# Fitting a minibinder to a WbuC cupin protein

How can a small helical protein grip a surface made mostly of loops, where aromatic rings lie among charged and polar groups? Covering a ring can be rewarding, but taking water away from a polar group is costly unless it finds a new partner. This is the problem posed by our site on a WbuC cupin domain-containing protein from Gammaproteobacteria.

Target sequence: MERYRTFGQNDWQTLQERAEASNRKRAHFNLHTSFDESIQKTLICLLYGTYIPPHYHRHKYQKELFVVLKGRVKVLFFDHVAKVTEVLYLGGEGQSCMVEISHNSIHTVVCLSELAHVMEIKEGPFLKDDCKEFLQWTISEQDQRAGDYVRWLEIASENQVYG

Starting minibinder, 67 residues: MTKEEFLEYFKEQLKAIKERLKAGEITKKEAKLMKENLQFDMKADAEFYGFDELQGTIDDIYNEAMN

Modelled complex:
């Protein structure tokens, strides 16, 4: 067991290279070493253009803390019929650096800068029925429309619906 | 964590999705989206844990679950 663990500039560069090589335009690194850990911490490099499908977590213990370490991101919340209900901007000058998102809150994150470094902190353990939940209206990450949708999310305002 | 534990975890997650679909708790489209996301996350986790040799196995398990 290590006394401590660091994640520095070289580690972020490696993660960025993985994101650049990925069709998803993002990559993650788990600081937790197993799904059984009580505190789960994931570092993520997001590139501009990455599409994270809107999703939520259904269990009360599945709230998450989302922290922007570098760059700028937009967080969008939705109702069950795909209407944007709230938008937040994080990481820019004068903006908040973090948000805590409760269970049952349908959301996504859009990268506004060339890249962003973010961290998610969640209560563990990660259980077999803890998968992300999706909606019938959710556009698949594999869908050819994903690129158009994320461009729309970037400019979307409260009370708007795609399409 | 061992390679065997990693794969069992993946299979258990896929089984949970299948059970919820059979129970009518989620739709076929929702289950498909859940399985797609899970596959991508497991492949990224495999890179992190040094289990890159499992990339093909993860795809095989995923493709079987989609049938």
């Amino acid at each position: 067991m290590e006394r401590y663990r660091t994640f520095g500039q070289n580690d972020w560069q490696t993660l960025q290279e993985r994101a650049e090589a990925s069709n998803r335009k993002r990559a993650h690194f788990n600081l937790h070493t197993s799904f059984d850990e009580s505190i789960q911490k994931t570092l993520i490099c997001l590139l501009y253009g990455t599409y994270i499908p809107p999703h939520y977590h259904r269990h009360k213990y599945q709230k998450e803390l989302f922290v922007v370490l570098k760059g700028r991101v937009k967080v969008l919340f939705f109702d069950h019929v795909a209407k944007v209900t709230e938008v937040l901007y994080l990481g820019g000058e004068g903006q908040s650096c973090m948000v805590e998102i409760s269970h049952n809150s349908i959301h996504t994150v859009v990268c506004l800068s060339e890249l962003a470094h973010v961290m998610e902190i969640k209560e563990g353990p990660f259980l077999k029925d803890d998968c992300k939940e999706f909606l019938q209206w959710t556009i698949s990450e594999q869908d050819q429309r994903a690129g158009d949708y994320v461009r729309w999310l970037e400019i979307a305002s409260e009370n708007q619906v795609y399409g | 964590m061992t390679k065997e534990e990693f794969l069992e975890y993946f299979k258990e997650q896929l089984k949970a999705i299948k059970e919820r679909l059979k129970a009518g708790e989620i739709t076929k489209k929702e289950a498909k989206l859940m399985k797609e996301n899970l596959q991508f996350d497991m492949k990224a986790d495999a890179e992190f844990y040094g289990f890159d040799e499992l990339q093909g196995t993860i795809d095989d398990i995923y493709n079987e679950a989609m049938n």

Every structure and every effect on binding described here comes from computation, not from experiment. Each candidate is made from the best design so far, called the incumbent, and is compared with it.

## 1. N37L

Binder Asn37, in helix 2, lies against target Phe134. What happens if it becomes leucine?

Result: N37L is expected to hurt. Leucine might seem a natural neighbor for a ring, yet the complex can no longer be modelled with confidence. The position may need a polar side chain, and the starting design remains the incumbent.

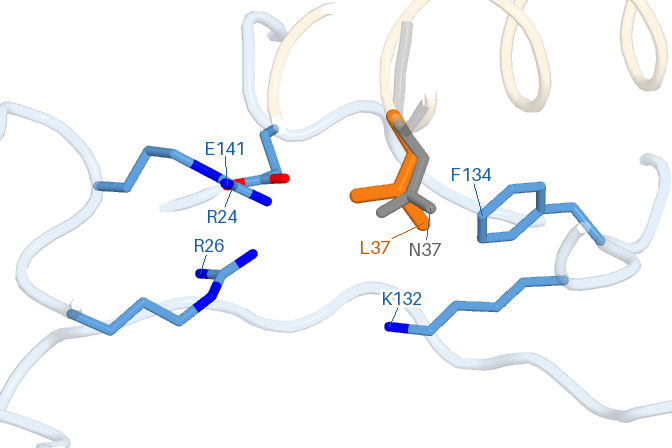
N37L near target Arg24 and Phe134, with the old side chain in gray, the new in orange and target residues in blue. These views use one predicted model apiece and draw its polar contacts as dashes; the text counts only contacts that most of the models share.

## 2. E12W

In helix 1, binder Glu12 rests on target Lys128. How does tryptophan compare?

Result: E12W is expected to enhance affinity. Trp12 keeps the Lys128 contact and also reaches target Leu127. Its broad ring plausibly covers the leucine and the hydrocarbon stretch of the lysine. This candidate becomes the incumbent.

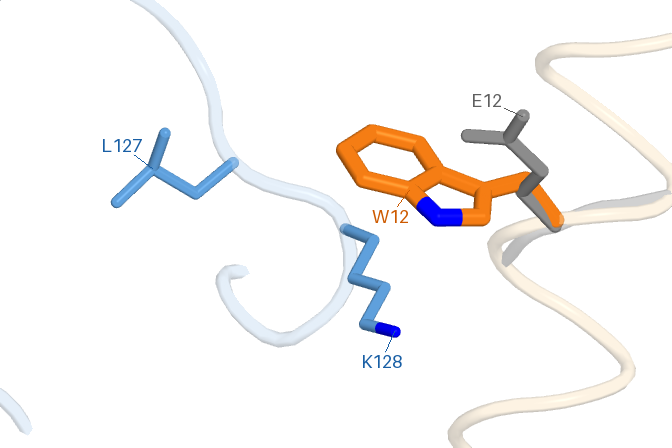
E12W beside target Leu127 and Lys128.

## 3. L33F/Y49Q

What follows when helix 2 gains a ring at binder position 33 and loses one at 49?

Result: The pair is computed to be unfavorable and is dropped. Phe33 keeps leucine's contacts with target Phe134, Thr138 and Ser140, adding Ile139. Gln49, however, gives up tyrosine's packing on target Thr33 and only grazes target Asn30. Neighboring contacts shift too, and neither replacement can be blamed alone.

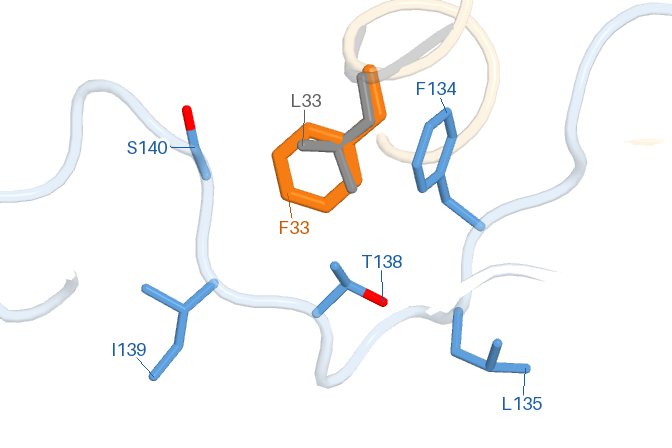
L33F among target Phe134, Thr138, Ile139 and Ser140.

## 4. D45H

Binder Asp45, in helix 2, hydrogen-bonds to target His28 and Asn30. What does histidine do here?

Result: D45H is expected to reduce affinity. His45 retains the bond to Asn30 but loses the one to His28. A compact carboxylate probably serves both partners better than a ring can, so aspartate stays.

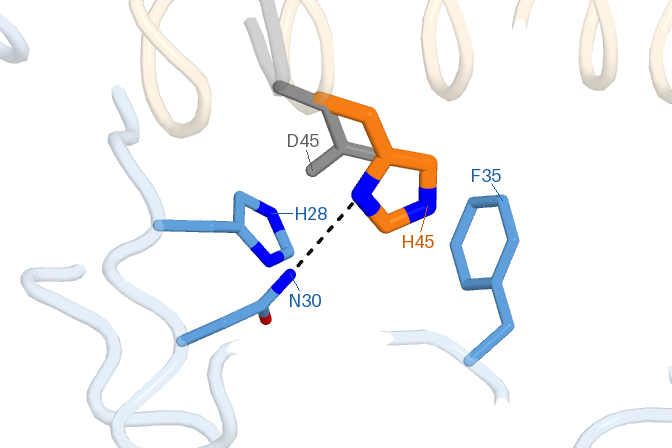
D45H with target His28, Asn30 and Phe35.

## 5. L33E

How does the binder respond to an acid in place of Leu33?

Result: L33E is expected to hurt severely, and no reliable binding arrangement emerges. Leucine nestles against target Phe134, Thr138 and Ser140, where a carboxylate would probably shed water with no opposite charge to compensate. The incumbent stands.

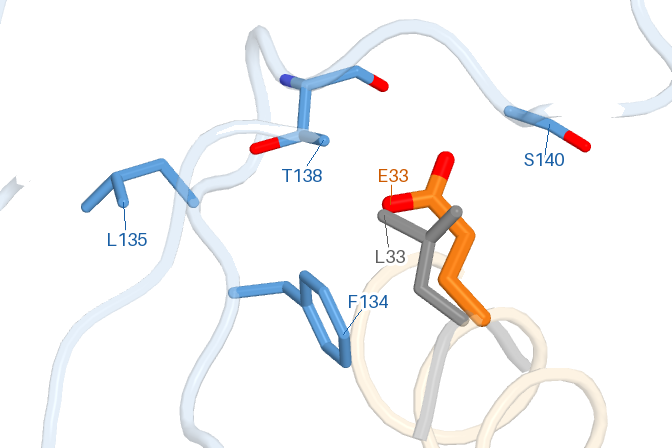
L33E overlaid on the earlier design's pose, near target Phe134, Thr138 and Ser140.

## 6. M34I

Binder Met34, in helix 2, also touches target Phe134. What changes with branched isoleucine?

Result: M34I is computed to be about neutral. Ile34 holds Phe134 and adds target Cys131, while binder Glu30 loses touch with target Leu135. Either hydrophobic side chain seems adequate, and methionine is retained.

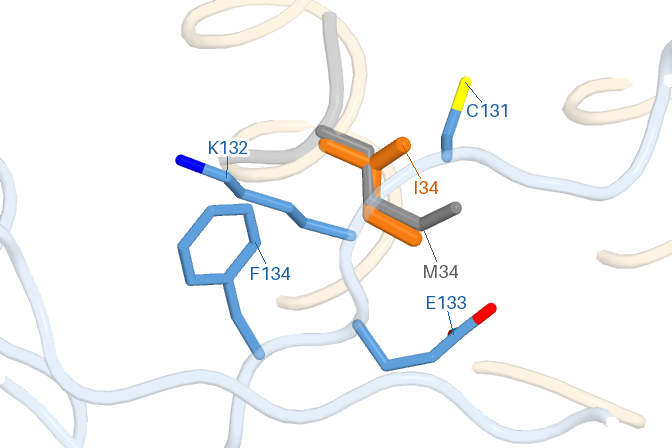
M34I next to target Cys131 and Phe134.

## 7. R20D

Binder Arg20, in helix 1, sits between opposite charges, target Arg58 and Glu133. What if its own charge is reversed?

Result: R20D is computed to be strongly unfavorable and is discarded. Arginine packs against Arg58 despite their like charges and forms a salt bridge with Glu133. With aspartate the modelled docking becomes uncertain, suggesting that the bridge matters more than the repulsion.

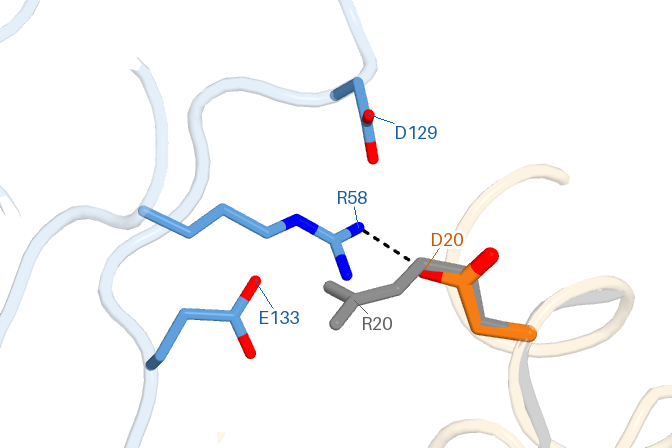
R20D with target Arg58, Asp129 and Glu133.

## 8. I26M/L33Y

What comes of pairing methionine at binder loop position 26 with tyrosine at 33?

Result: This candidate is expected to reduce affinity sharply and is set aside. Ile26 only brushes target Glu133, and Met26 finds no lasting partner. Tyr33 keeps leucine's packing and adds a hydrogen bond to the backbone of target Thr138, while binder Phe40 slips off target Arg24. These contacts hardly explain so large a loss, and the two replacements cannot be separated.

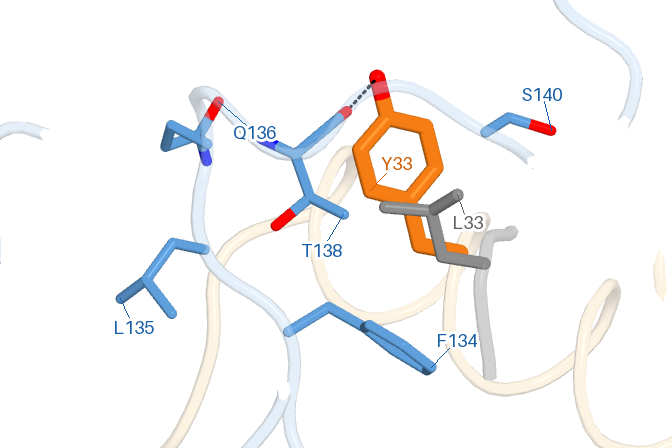
L33Y with target Phe134, Thr138 and Ser140.

## 9. R20N

How does neutral asparagine fare in place of binder Arg20?

Result: R20N is expected to hurt badly, leaving the placement of the binder in doubt. Since a neutral side chain fares poorly just as the acid does, repulsion from target Glu133 is unlikely to be the whole story. Arginine's reach and positive charge appear to matter, and it stays.

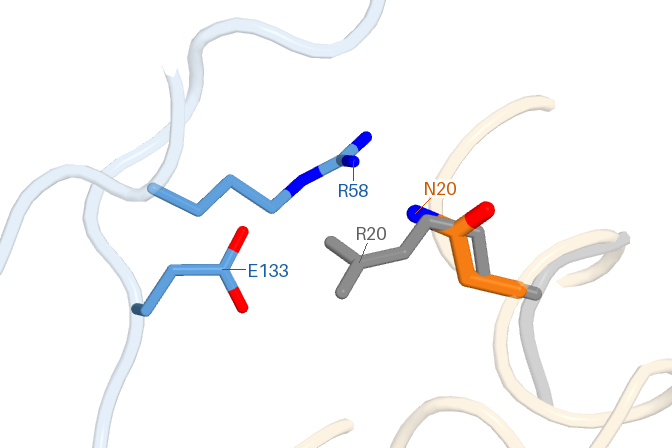
R20N overlaid on the earlier design's pose, beside target Arg58 and Glu133.

## 10. A44P

Binder Ala44, in helix 2, just skims target His28. What does proline do there?

Result: A44P is expected to make little difference. Proline often strains a helix, but here it keeps the same faint contact. Binder Phe40 gains packing on target Glu141 and a backbone hydrogen bond to target Arg24, without net benefit. Alanine remains.

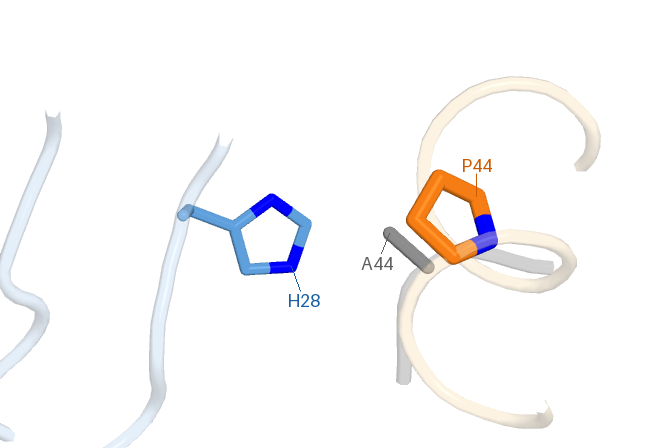
A44P beside target His28.

## 11. D45K

What if binder Asp45 gives way to a long, positive lysine?

Result: D45K is computed to be highly unfavorable, with no trustworthy model of the complex. Lysine cannot accept hydrogen bonds as aspartate can from target His28 and Asn30. Taken with the histidine candidate, this points to a need for a short acceptor, and Asp45 is kept.

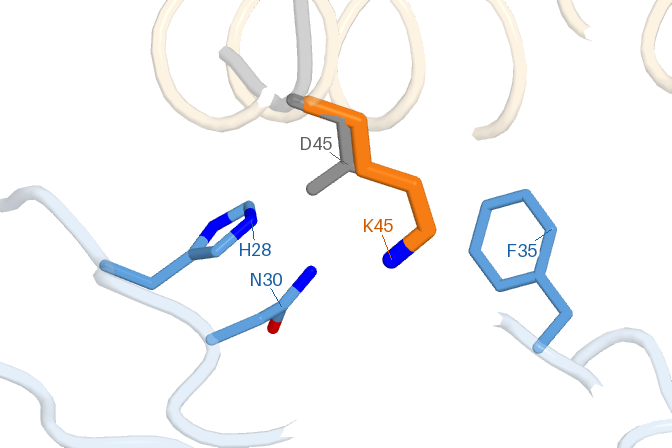
D45K overlaid on the earlier design's pose, near target His28, Asn30 and Phe35.

## 12. E30D

Binder Glu30, in helix 2, leans on target Leu135. What is the effect of shortening it by one carbon?

Result: E30D is expected to reduce affinity greatly and is not kept. Asp30 makes only glancing contact with target Phe134, Leu135 and Gln136. The charge is unchanged, so the loss probably reflects shorter reach, perhaps along with aspartate's weaker preference for helices.

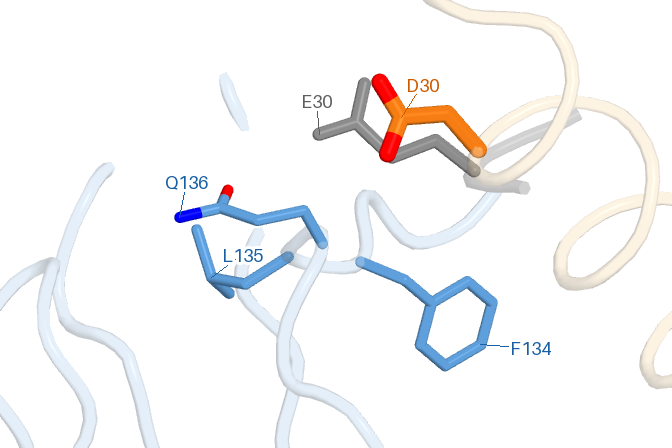
E30D facing target Phe134, Leu135 and Gln136.

## 13. F48Q

Binder Phe48, in helix 2, lies on a target strand at Phe29 and Asn30. How does glutamine compare?

Result: F48Q is expected to help substantially. Gln48 preserves the packing on both residues and adds a hydrogen bond to the backbone of Asn30, which a phenyl ring cannot supply. Satisfying that backbone probably contributes, as may new contacts from binder Met1 to target Ser34 and binder Phe6 to target Phe35. The incumbent now carries E12W/F48Q.

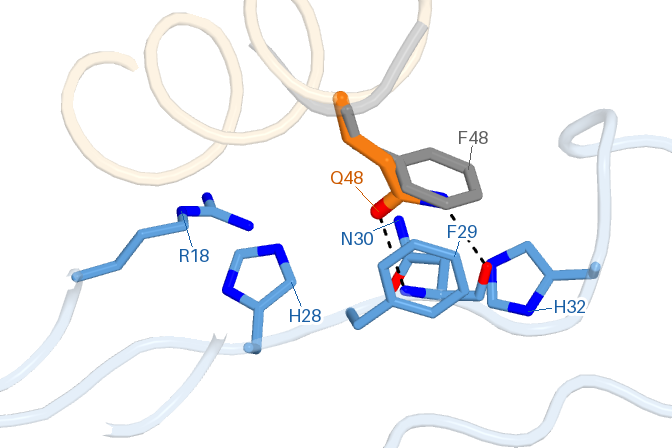
F48Q with target His28, Phe29, Asn30 and His32.

## 14. K29H/D52N

What happens when binder Lys29 in helix 2 becomes histidine and Asp52 in helix 3 becomes asparagine?

Result: The combination is computed to be favorable. His29 still packs on target Gln136, but hydrogen-bonds to the backbone of target Thr138 instead of that of Gln136. Neither side chain at 52 touches the target consistently. Elsewhere, binder Asn37 gains a hydrogen bond to target Arg24 and binder Glu30 reaches target Phe134, while binder Phe40 leaves target Gln142. Credit cannot be divided, and both replacements join the incumbent.

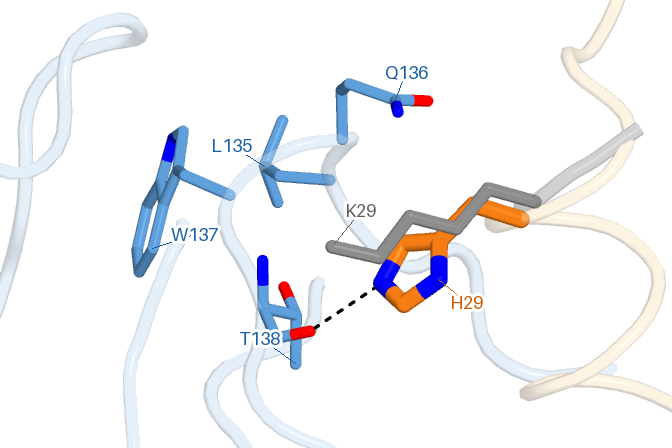
K29H near target Gln136 and Thr138.

## 15. Y9F/A16H

In helix 1, what follows from removing the hydroxyl of binder Tyr9 while enlarging Ala16 to histidine?

Result: The pair is expected to leave affinity about the same. Phe9 packs on target Phe35 and Phe126 as tyrosine does. His16 keeps alanine's contact with target Lys128 and adds a hydrogen bond to target Asp129. Binder Gln13, though, loses its backbone partners at target Leu127 and Lys128, which may cancel the gain. The incumbent is unchanged.

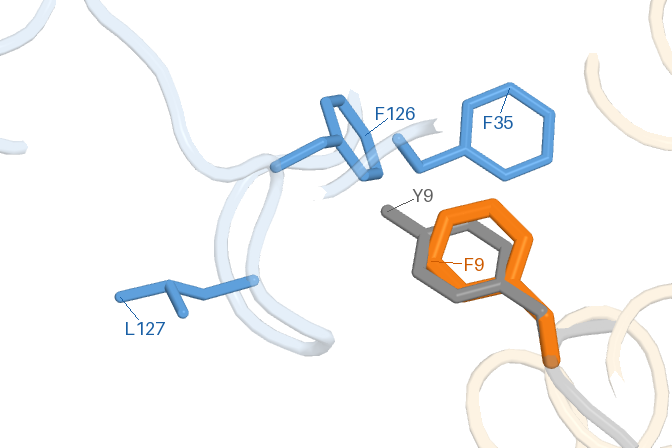
Y9F with target Phe35, Phe126 and Leu127.

## 16. A16H

What does histidine at binder position 16 do alone?

Result: A16H is computed to be essentially neutral. It again bonds to target Asp129, while binder Gln13 loses its bond to the target's Lys128 backbone. One polar contact seems to be traded for another, and Ala16 stays.

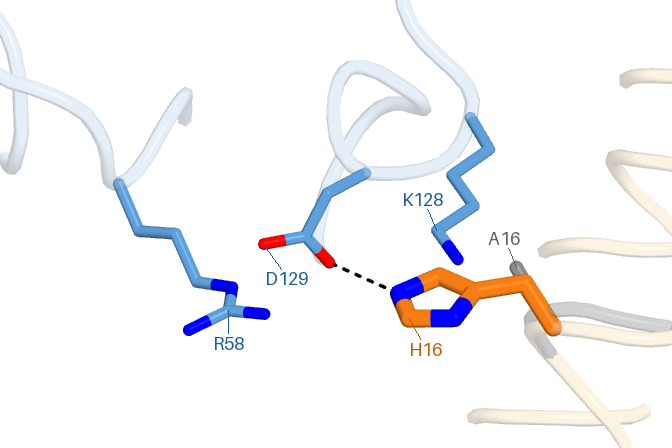
A16H near target Arg58, Lys128 and Asp129.

## 17. W12Q/L33M

How does the binder fare with glutamine for Trp12 and methionine for Leu33?

Result: Together they are expected neither to help nor to hurt appreciably. Gln12 loses target Leu127 and scarcely reaches Lys128. Flexible Met33 keeps leucine's partners and extends to target Pro53 and Ile139. A gain at 33 may offset a loss at 12, but the pair cannot establish that. Neither is adopted.

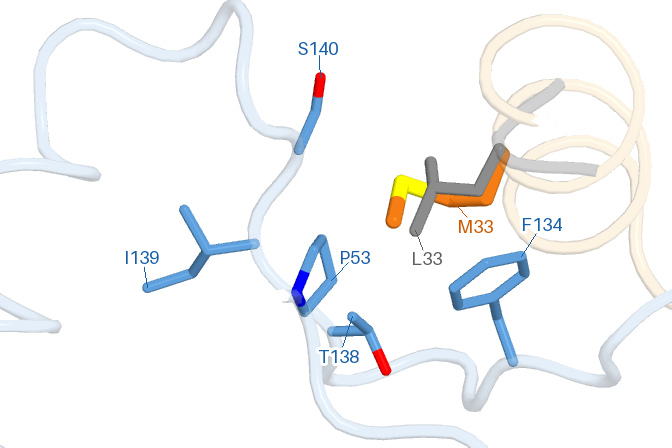
L33M among target Pro53, Phe134, Thr138, Ile139 and Ser140.

## 18. Y9F

What does removing the hydroxyl of binder Tyr9 do by itself?

Result: Y9F is computed to have little effect, and tyrosine is retained. The ring still packs on target Phe35 and Phe126, although binder Gln13 again loses its bonds to the target backbone. The ring seems to matter more than the hydroxyl.

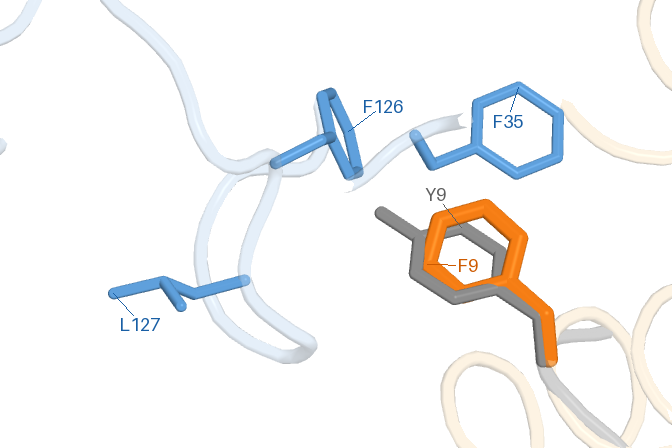
Y9F beside target Phe35 and Phe126.

## What this target wants from a binder

The best design overall is candidate 14, carrying E12W/K29H/F48Q/D52N. Its interface is modelled with confidence, and it is predicted to bind far better than the start.

Final sequence: MTKEEFLEYFKWQLKAIKERLKAGEITKHEAKLMKENLQFDMKADAEQYGFNELQGTIDDIYNEAMN

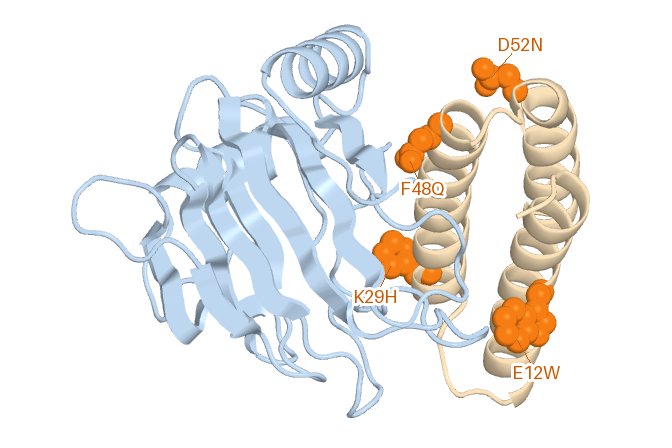
The whole final complex, with the target in pale blue, the binder in pale orange and side chains that differ from the start as orange spheres.

Along the target's strand, the predictions favor polar binder side chains with matched partners: Asp45 for target His28 and Asn30, and Gln48 for the Asn30 backbone. Around target Phe134, they favor leucine or possibly methionine at binder position 33, methionine or isoleucine at 34, the full length of Glu30, and polar Asn37, which also bonds to target Arg24. His29 with Asn52 is favored as a pair.

On binder helix 1, they favor Arg20 reaching target Glu133, tryptophan over glutamate at 12 against target Leu127 and Lys128, and either tyrosine or phenylalanine at 9. Positions 16 and 44 tolerate the replacements tried.

The predictions argue against an acid at binder position 33, short side chains at 20 or 30, leucine at 37, and histidine or lysine at 45. Aromatic rings at 33 are doubtful, though they appear only alongside other replacements. Extra contacts alone are not enough: the computed preference is for side chains whose length and polarity match the patch they face.